The target was a DUF2129 domain-containing protein from Thermoactinomycetaceae: MSIEIAERLGLAVWVKDLKAARSLGRMGNIHYVSKRLKYVFLYIDGRKADRMIPRIERMPFVTRVERSLRRELATEFHS

The starting design was an 86-residue minibinder: MSKLQKAFIKYVKAYENGSSKIEEILDEVFLAFLKPKSPPSDLDFLMLIAAIYLFNGKISETVKNYKNKKEVLKLAKKLVKLIKSQ

Predicted starting complex, target first:
């Protein structure tokens, strides 16, 4: 049995309005806000990404979400 | 040299020179971090964190504890030296 564990996932969240983007801090750790290009870079728990990304995409101020490749710790089955 | 490494070196140089394009170059660093062909390395992450710290309190509450940009710049320069020695 192989188990892959994702640690942290970096997201660029492109927004229509930077004023509303503060609420993204409830979803993860905000590391950068680009006023020029209107995106927020944050990290989330990669294990929750399948649930979290659609929630972020549904926020009215969000245009799109772009994920980085995750840093993965491969856990191989040991029996 | 990776695209992220090139952007980071450019960023540190722009920071030292007081370049008016510093925000454009910082965007290069973040966007290069998002699009690697392989998962980010520990070095990639350190470059990103150093870039955030140099930009200081404009970014978020999580970096407000770093009030001494001279020490962060020393770290960034060590990372540049490490990159170039590879």
């Amino acid at each position: 049995m192989s188990i892959e564990i994702a640690e942290r996932l970096g997201l660029a969240v492109w927004v229509k309005d930077l004023k509303a983007a503060r609420s993204l801090g409830r979803m993860g750790n905000i590391h950068y806000v680009s006023k020029r290009l209107k995106y927020v870079f944050l990290y989330i728990d990669g294990r929750k990404a399948d649930r979290m990304i659609p929630r972020i995409e549904r926020m009215p101020f969000v245009t799109r979400v772009e994920r980085s490749l995750r840093r993965e710790l491969a856990t191989e089955f040991h029996s | 040299m990776s695209k992220l490494q090139k952007a980071f070196i450019k960023y540190v140089k722009a920071y030292e020179n007081g370049s008016s394009k510093i925000e454009e170059i910082l965007d290069e660093v973040f966007l290069a971090f998002l699009k690697p062909k392989s998962p980010p390395s520990d070095l990639d992450f350190l470059m990103l964190i150093a870039a955030i710290y140099l930009f200081n309190g404009k970014i978020s509450e999580t970096v407000k504890n770093y009030k001494n940009k001279k020490e962060v710049l020393k770290l960034a320069k060590k990372l540049v030296k490490l990159i170039k020695s590879q």

The site lay mostly on the target's strands, where Trp14, Tyr32, Tyr39, Phe41 and Tyr43 offered an aromatic surface to the binder's second and third helices. Nearby target loops supplied positive charges, including Arg36 and Arg71. All structures and binding changes in this ranked series of variants were computed, not measured.

The first trial put arginine in place of Leu34, on the binder's second helix, and predicted binding was reduced. The leucine had rested against the target's Ala12 and Phe41, whereas the variant could not be placed reliably. A charged group probably suited this nonpolar patch poorly.

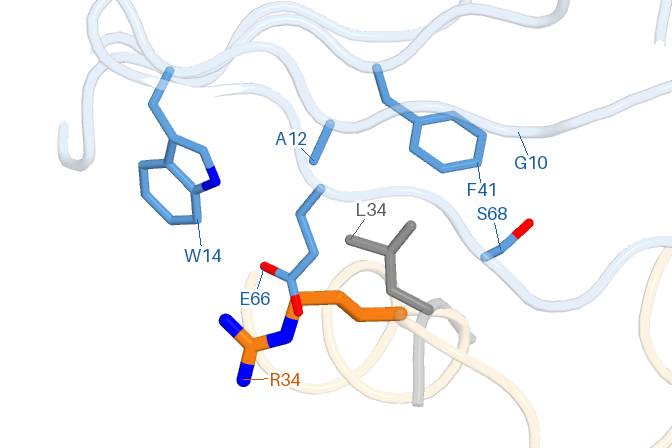
Arginine (orange) in place of Leu34 (gray), overlaid on the earlier pose, with target residues including Ala12 and Phe41 in blue. Only one of the repeated predictions is pictured each time, with dashes for its possible hydrogen bonds; some don't hold up in repeat predictions, and the text doesn't count them.

Lysine in place of Asp27, with leucine in place of Asp42, was disfavored by the calculation. On the second helix, Asp27 had hydrogen-bonded to the target's Tyr32, Ser34 and Tyr39 and paired with its Arg36. On the third, Asp42 had paired with target Arg71. No dependable complex emerged. Charge reversal beside Arg36 was a plausible cause, though neither mutation was tested alone.

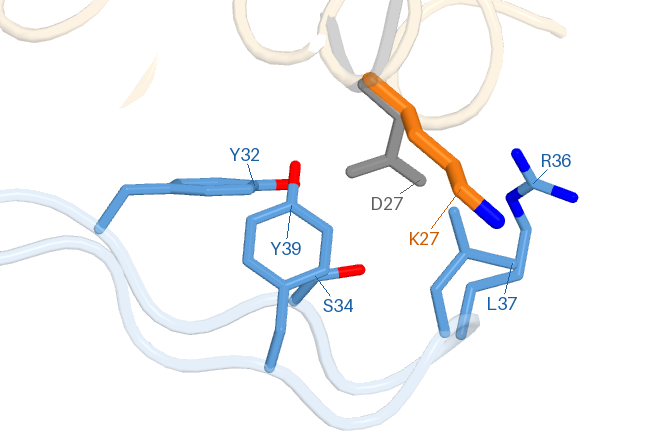
Lysine in place of Asp27, overlaid on the earlier pose beside target Ser34, Arg36 and Tyr39.

With tyrosine in place of Glu24 and leucine in place of Asp27, predicted binding was reduced. Both acidic residues had contacted the target's Arg36. The variant's position was uncertain, but leucine could supply none of the aspartate's side-chain hydrogen bonds, which may have contributed.

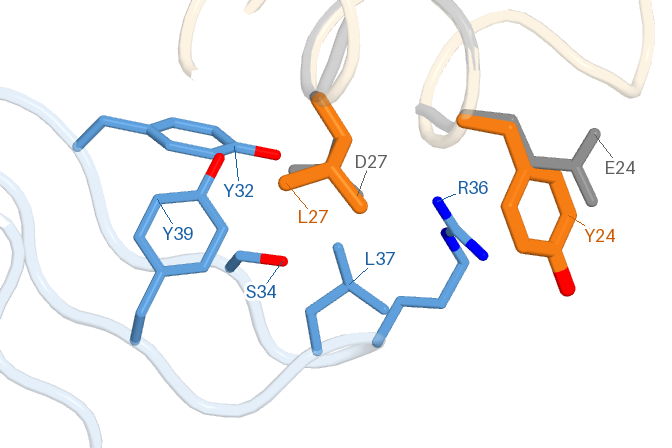
Tyrosine in place of Glu24 and leucine in place of Asp27, overlaid on the earlier pose near target Arg36.

Aspartate in place of Glu23 and valine in place of Leu26 left predicted binding essentially unchanged. Both shorter side chains preserved the chemistry of this stretch of the second helix: position 23 still grazed the target's Tyr32, and position 26 still leaned on it. Neither was kept.

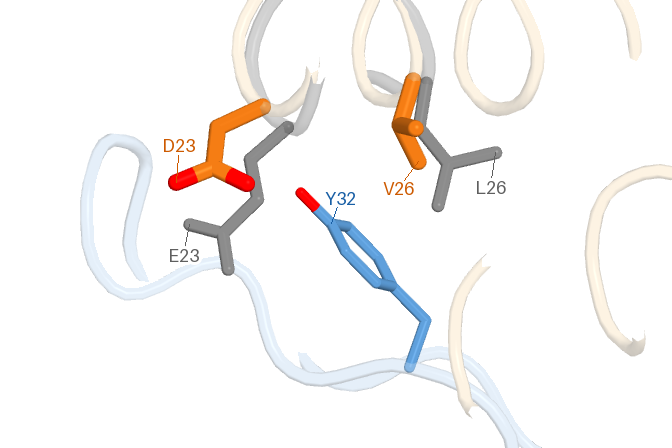
Aspartate in place of Glu23 and valine in place of Leu26, beside target Tyr32.

The next trial, arginine in place of Glu23 with isoleucine in place of Phe55, was disfavored by the calculation. Glu23 had only brushed the target's Tyr32, while Phe55, on the third helix, had packed against it. Losing that aromatic pairing may have mattered, but with two mutations and no trustworthy pose, the cause stayed open.

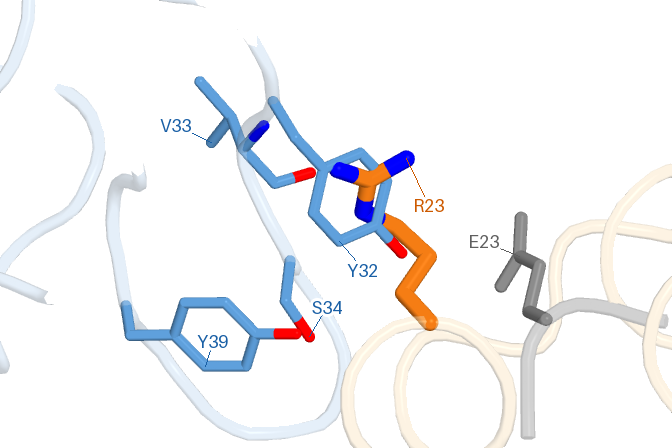
Arginine in place of Glu23, overlaid on the earlier pose near target Tyr32 and Ser34.

Phenylalanine in place of Leu34 made little difference to predicted binding. The ring retained contact with the target's Ala12 and Phe41 and reached its Glu66 and Arg67. The binder shifted, and its Asp42 gained a salt bridge to target Arg70. A larger nonpolar group thus seemed tolerated without benefit, and the starting sequence remained the working design.

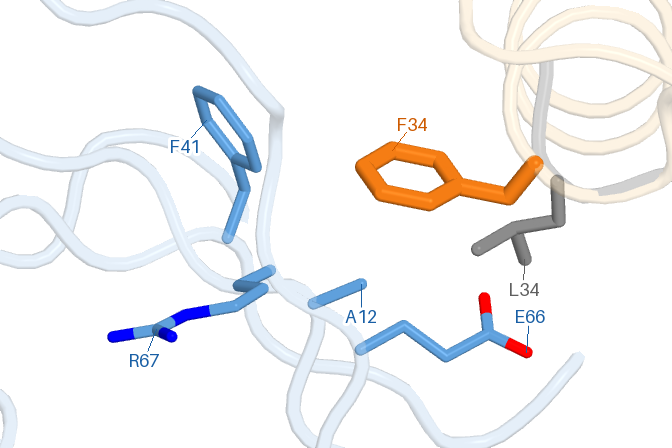
Phenylalanine in place of Leu34, among target Ala12, Phe41, Glu66 and Arg67.

Isoleucine in place of Phe30, together with arginine in place of Lys35, was strongly favored by the calculation. On the second helix, Ile30 met the same target residues as the larger ring: Tyr32, Tyr39 and Phe41. Where lysine had scarcely reached the target's Glu66, arginine formed a salt bridge, despite the like charge of target Arg64 nearby. The pose shifted, and binder Lys58 gained a hydrogen bond to the backbone of the target's own Ile30. A better fit, the new charge pair or both could have been responsible, and both mutations entered the working design.

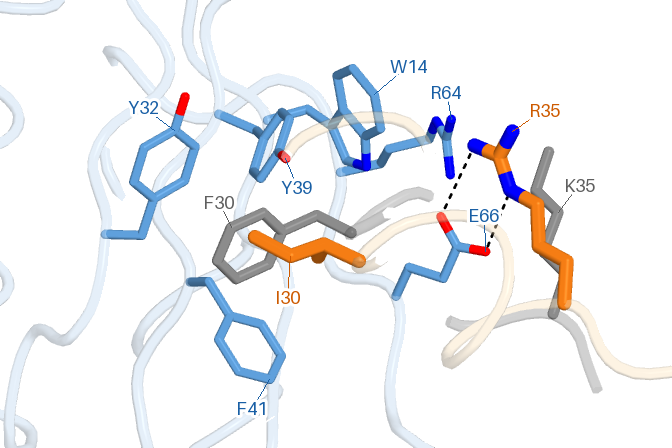
Isoleucine in place of Phe30 and arginine in place of Lys35, with target Tyr32, Tyr39, Phe41, Arg64 and Glu66.

Phenylalanine in place of Pro36, in the loop between the two helices, left predicted binding about the same and was set aside. Proline had rested on the target's Leu69, which the ring, for all its size, only skimmed.

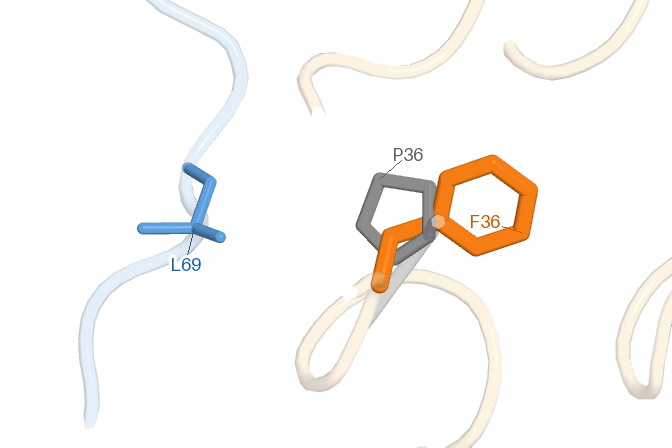
Phenylalanine in place of Pro36, near target Leu69.

With phenylalanine in place of Asp42, predicted binding was greatly reduced. The aspartate had by then been paired with target Arg70, and the ring found no lasting partner. Binder Lys37 gained contact with target Leu69, but the binder's Leu31, Phe45 and Lys58 lost their respective contacts with the target's Trp14, Tyr43 and Ile30. This suggested a disturbance well beyond one salt bridge.

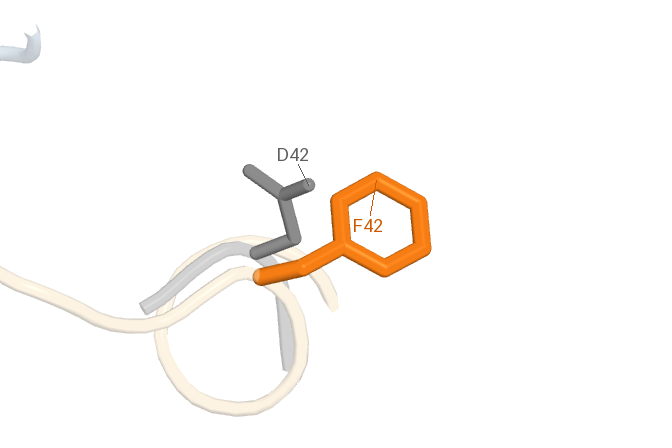
Phenylalanine in place of Asp42, with no target residue close enough to draw.

Tryptophan in place of Arg35, combined with alanine in place of the loop residue Glu61, was disfavored by the calculation. Tryptophan hydrogen-bonded to the target's Glu66 but could not pair with its charge. Position 61, previously without a steady partner, just grazed target Asn29. The binder moved, bringing its Phe33 onto target Phe41 and losing the hydrogen bond from its Lys58. The missing salt bridge was one possible explanation.

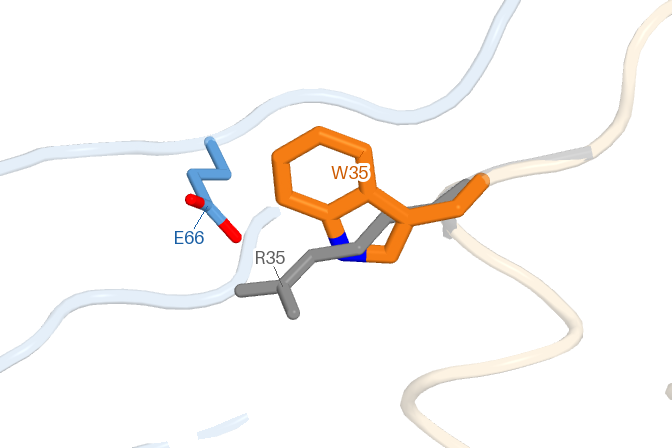
Tryptophan in place of Arg35, beside target Glu66.

Alanine in place of Pro36 and valine in place of Leu48 improved predicted binding. Alanine made less contact with the target's Leu69, while valine, on the third helix, stayed against its Phe41. Elsewhere, the binder's Phe33, Leu34 and Asp42 gained contacts with target Phe41, Leu11 and Arg71, respectively. The smaller residues perhaps let their neighbors settle closer, and both joined the working design.

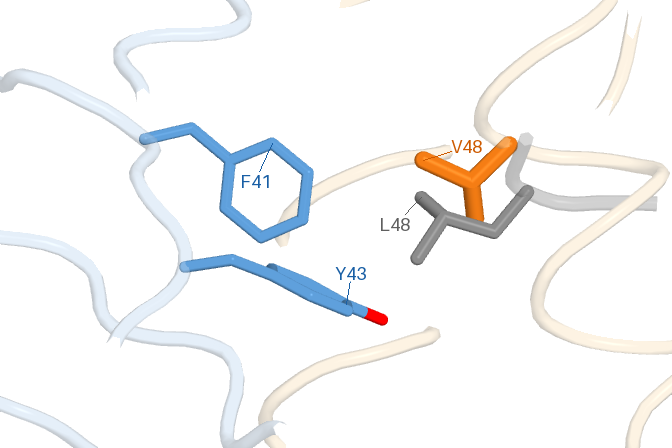
Valine in place of Leu48, with target Phe41 and Tyr43.

With glutamine in place of Ser41, predicted binding was effectively unchanged. Either loop residue barely reached the target. Binder Leu34 gained backbone hydrogen bonds to target Ser68 and Leu69, but binder Asp42 lost its bridge to target Arg71. Gains and losses may have balanced, and the mutation was dropped.

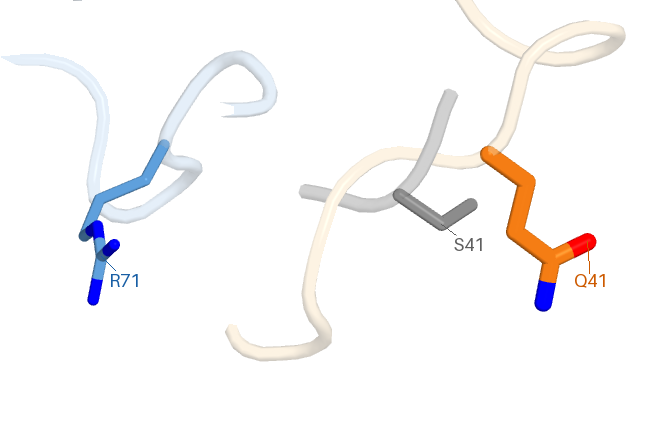
Glutamine in place of Ser41, near target Arg71.

Asparagine in place of Asp42 was neutral in the calculation and was not retained. The salt bridge to target Arg71 disappeared, while the binder's Pro40 and Asn56 picked up contacts with target Arg70 and Tyr32. The charge therefore seemed dispensable, and phenylalanine's earlier penalty more likely reflected its bulk or nonpolar character.

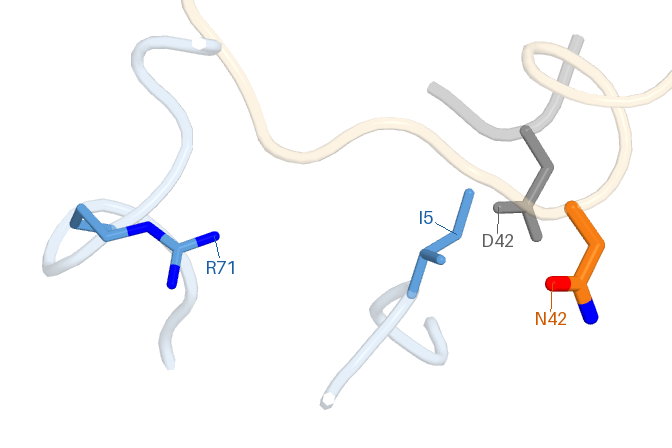
Asparagine in place of Asp42, with target Ile5 and Arg71.

Glutamate in place of Asp27 and serine in place of Phe33 reduced predicted binding. The longer acid kept the salt bridge to target Arg36 but hydrogen-bonded to target Tyr32 instead of Tyr39, and serine gave up the ring's contact with target Phe41. The binder's Ile30 and Leu31 also came away from target Tyr39 and Trp14. Either mutation could have loosened the second helix's packing.

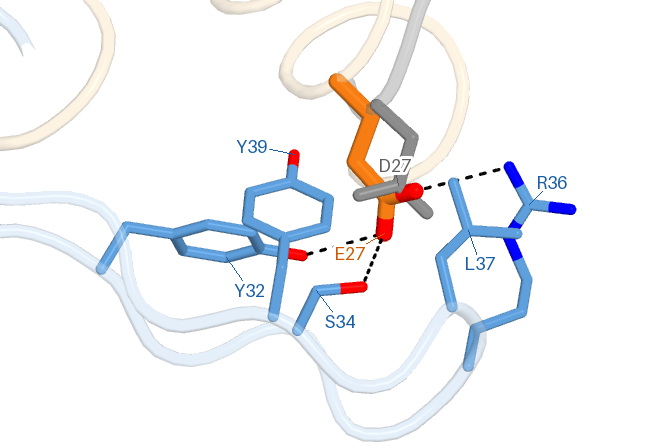
Glutamate in place of Asp27, among target Tyr32, Ser34, Arg36 and Tyr39.

Leucine in place of the binder's Ile30, with valine in place of Ile52, was disfavored by the calculation. Leucine kept the same aromatic partners, but the shorter valine, on the third helix, lost the target's Phe41 while retaining its His31 and Tyr32. That gap may have been costly, as may the altered branching at position 30.

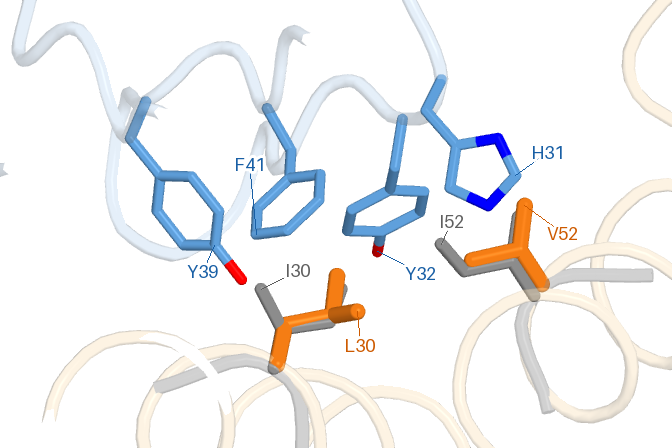
Leucine in place of Ile30 and valine in place of Ile52, with target His31, Tyr32, Tyr39 and Phe41.

A trial of tyrosine in place of Phe33 and valine in place of Phe45 gave reduced predicted binding. Tyrosine still lay against the target's Phe41. Position 45, on the third helix, traded target Tyr43 for Arg70 and Leu73, and binder Asp42 lost its salt bridge. The lost ring contact was a reasonable suspect, though it was not isolated.

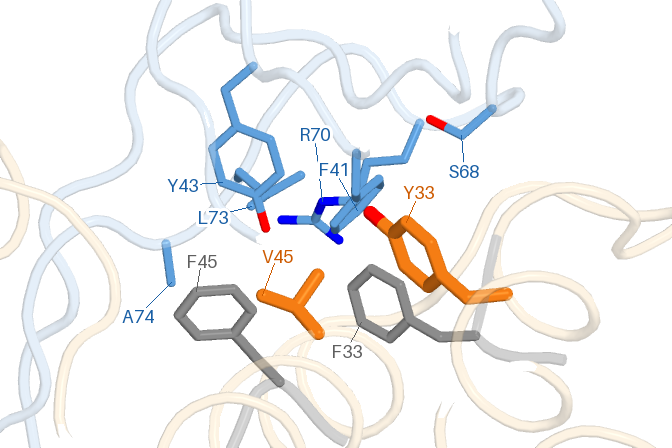
Tyrosine in place of Phe33 and valine in place of Phe45, with target Phe41, Tyr43, Arg70 and Leu73.

Aspartate in place of Ile49 improved predicted binding. This third-helix isoleucine had touched the target's His31, whereas aspartate formed a salt bridge with its Arg8 and a hydrogen bond with its Tyr43. The binder's Asp27 and Lys58 also gained hydrogen bonds to target Tyr32 and Asn29. The acid apparently satisfied polar partners that a hydrocarbon could not, and it was kept.

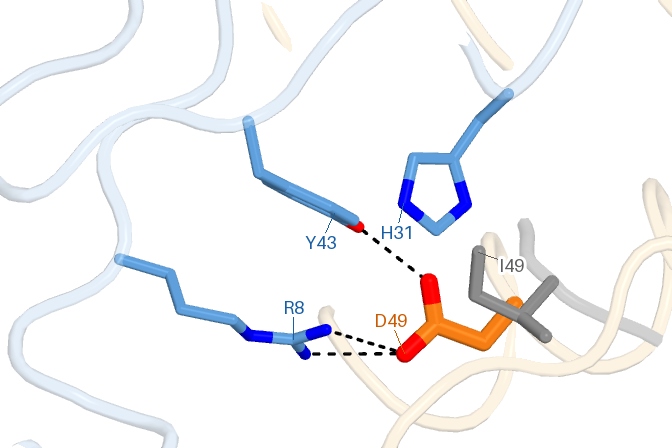
Aspartate in place of Ile49, with target Arg8, His31 and Tyr43.

The best design overall carried Ile30, Arg35, Ala36, Val48 and Asp49, and its predicted binding was greatly improved over the start: MSKLQKAFIKYVKAYENGSSKIEEILDEVILAFLRAKSPPSDLDFLMVDAAIYLFNGKISETVKNYKNKKEVLKLAKKLVKLIKSQ

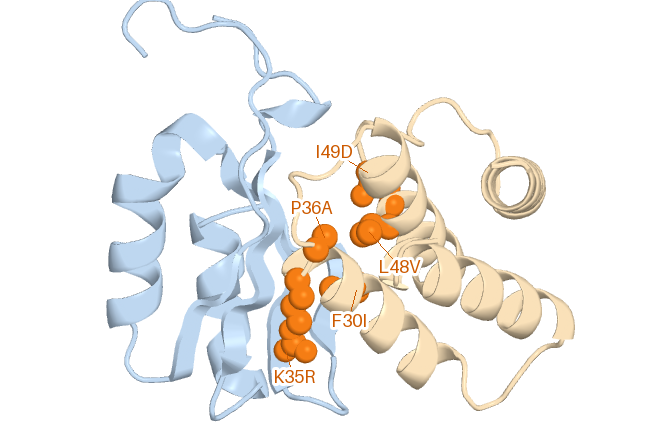
The final complex, with the target pale blue, the binder pale orange and side chains that differ from the start as orange spheres.

Against this target, the predictions favored a nonpolar face bordered by well-placed charges. Binder Ile30, Phe33, Leu34, Val48 and Ile52 gathered around target Phe41, while the rings of binder Phe45 and Phe55 met target Tyr43 and Tyr32. Around them, the favored design had aspartate at 27 for the target's Arg36 and neighboring hydroxyls, arginine at 35 for its Glu66, and aspartate at 49 for its Arg8 and Tyr43. Of the retained mutations, only the one at 49 was tested alone. Position 42 accepted a small polar residue, charged or neutral. The predictions argued against arginine at 34 and a bulky ring at 42 and, less firmly because those mutations came in pairs, against replacing Asp27, shortening Ile52 or removing the rings at 33, 45 and 55.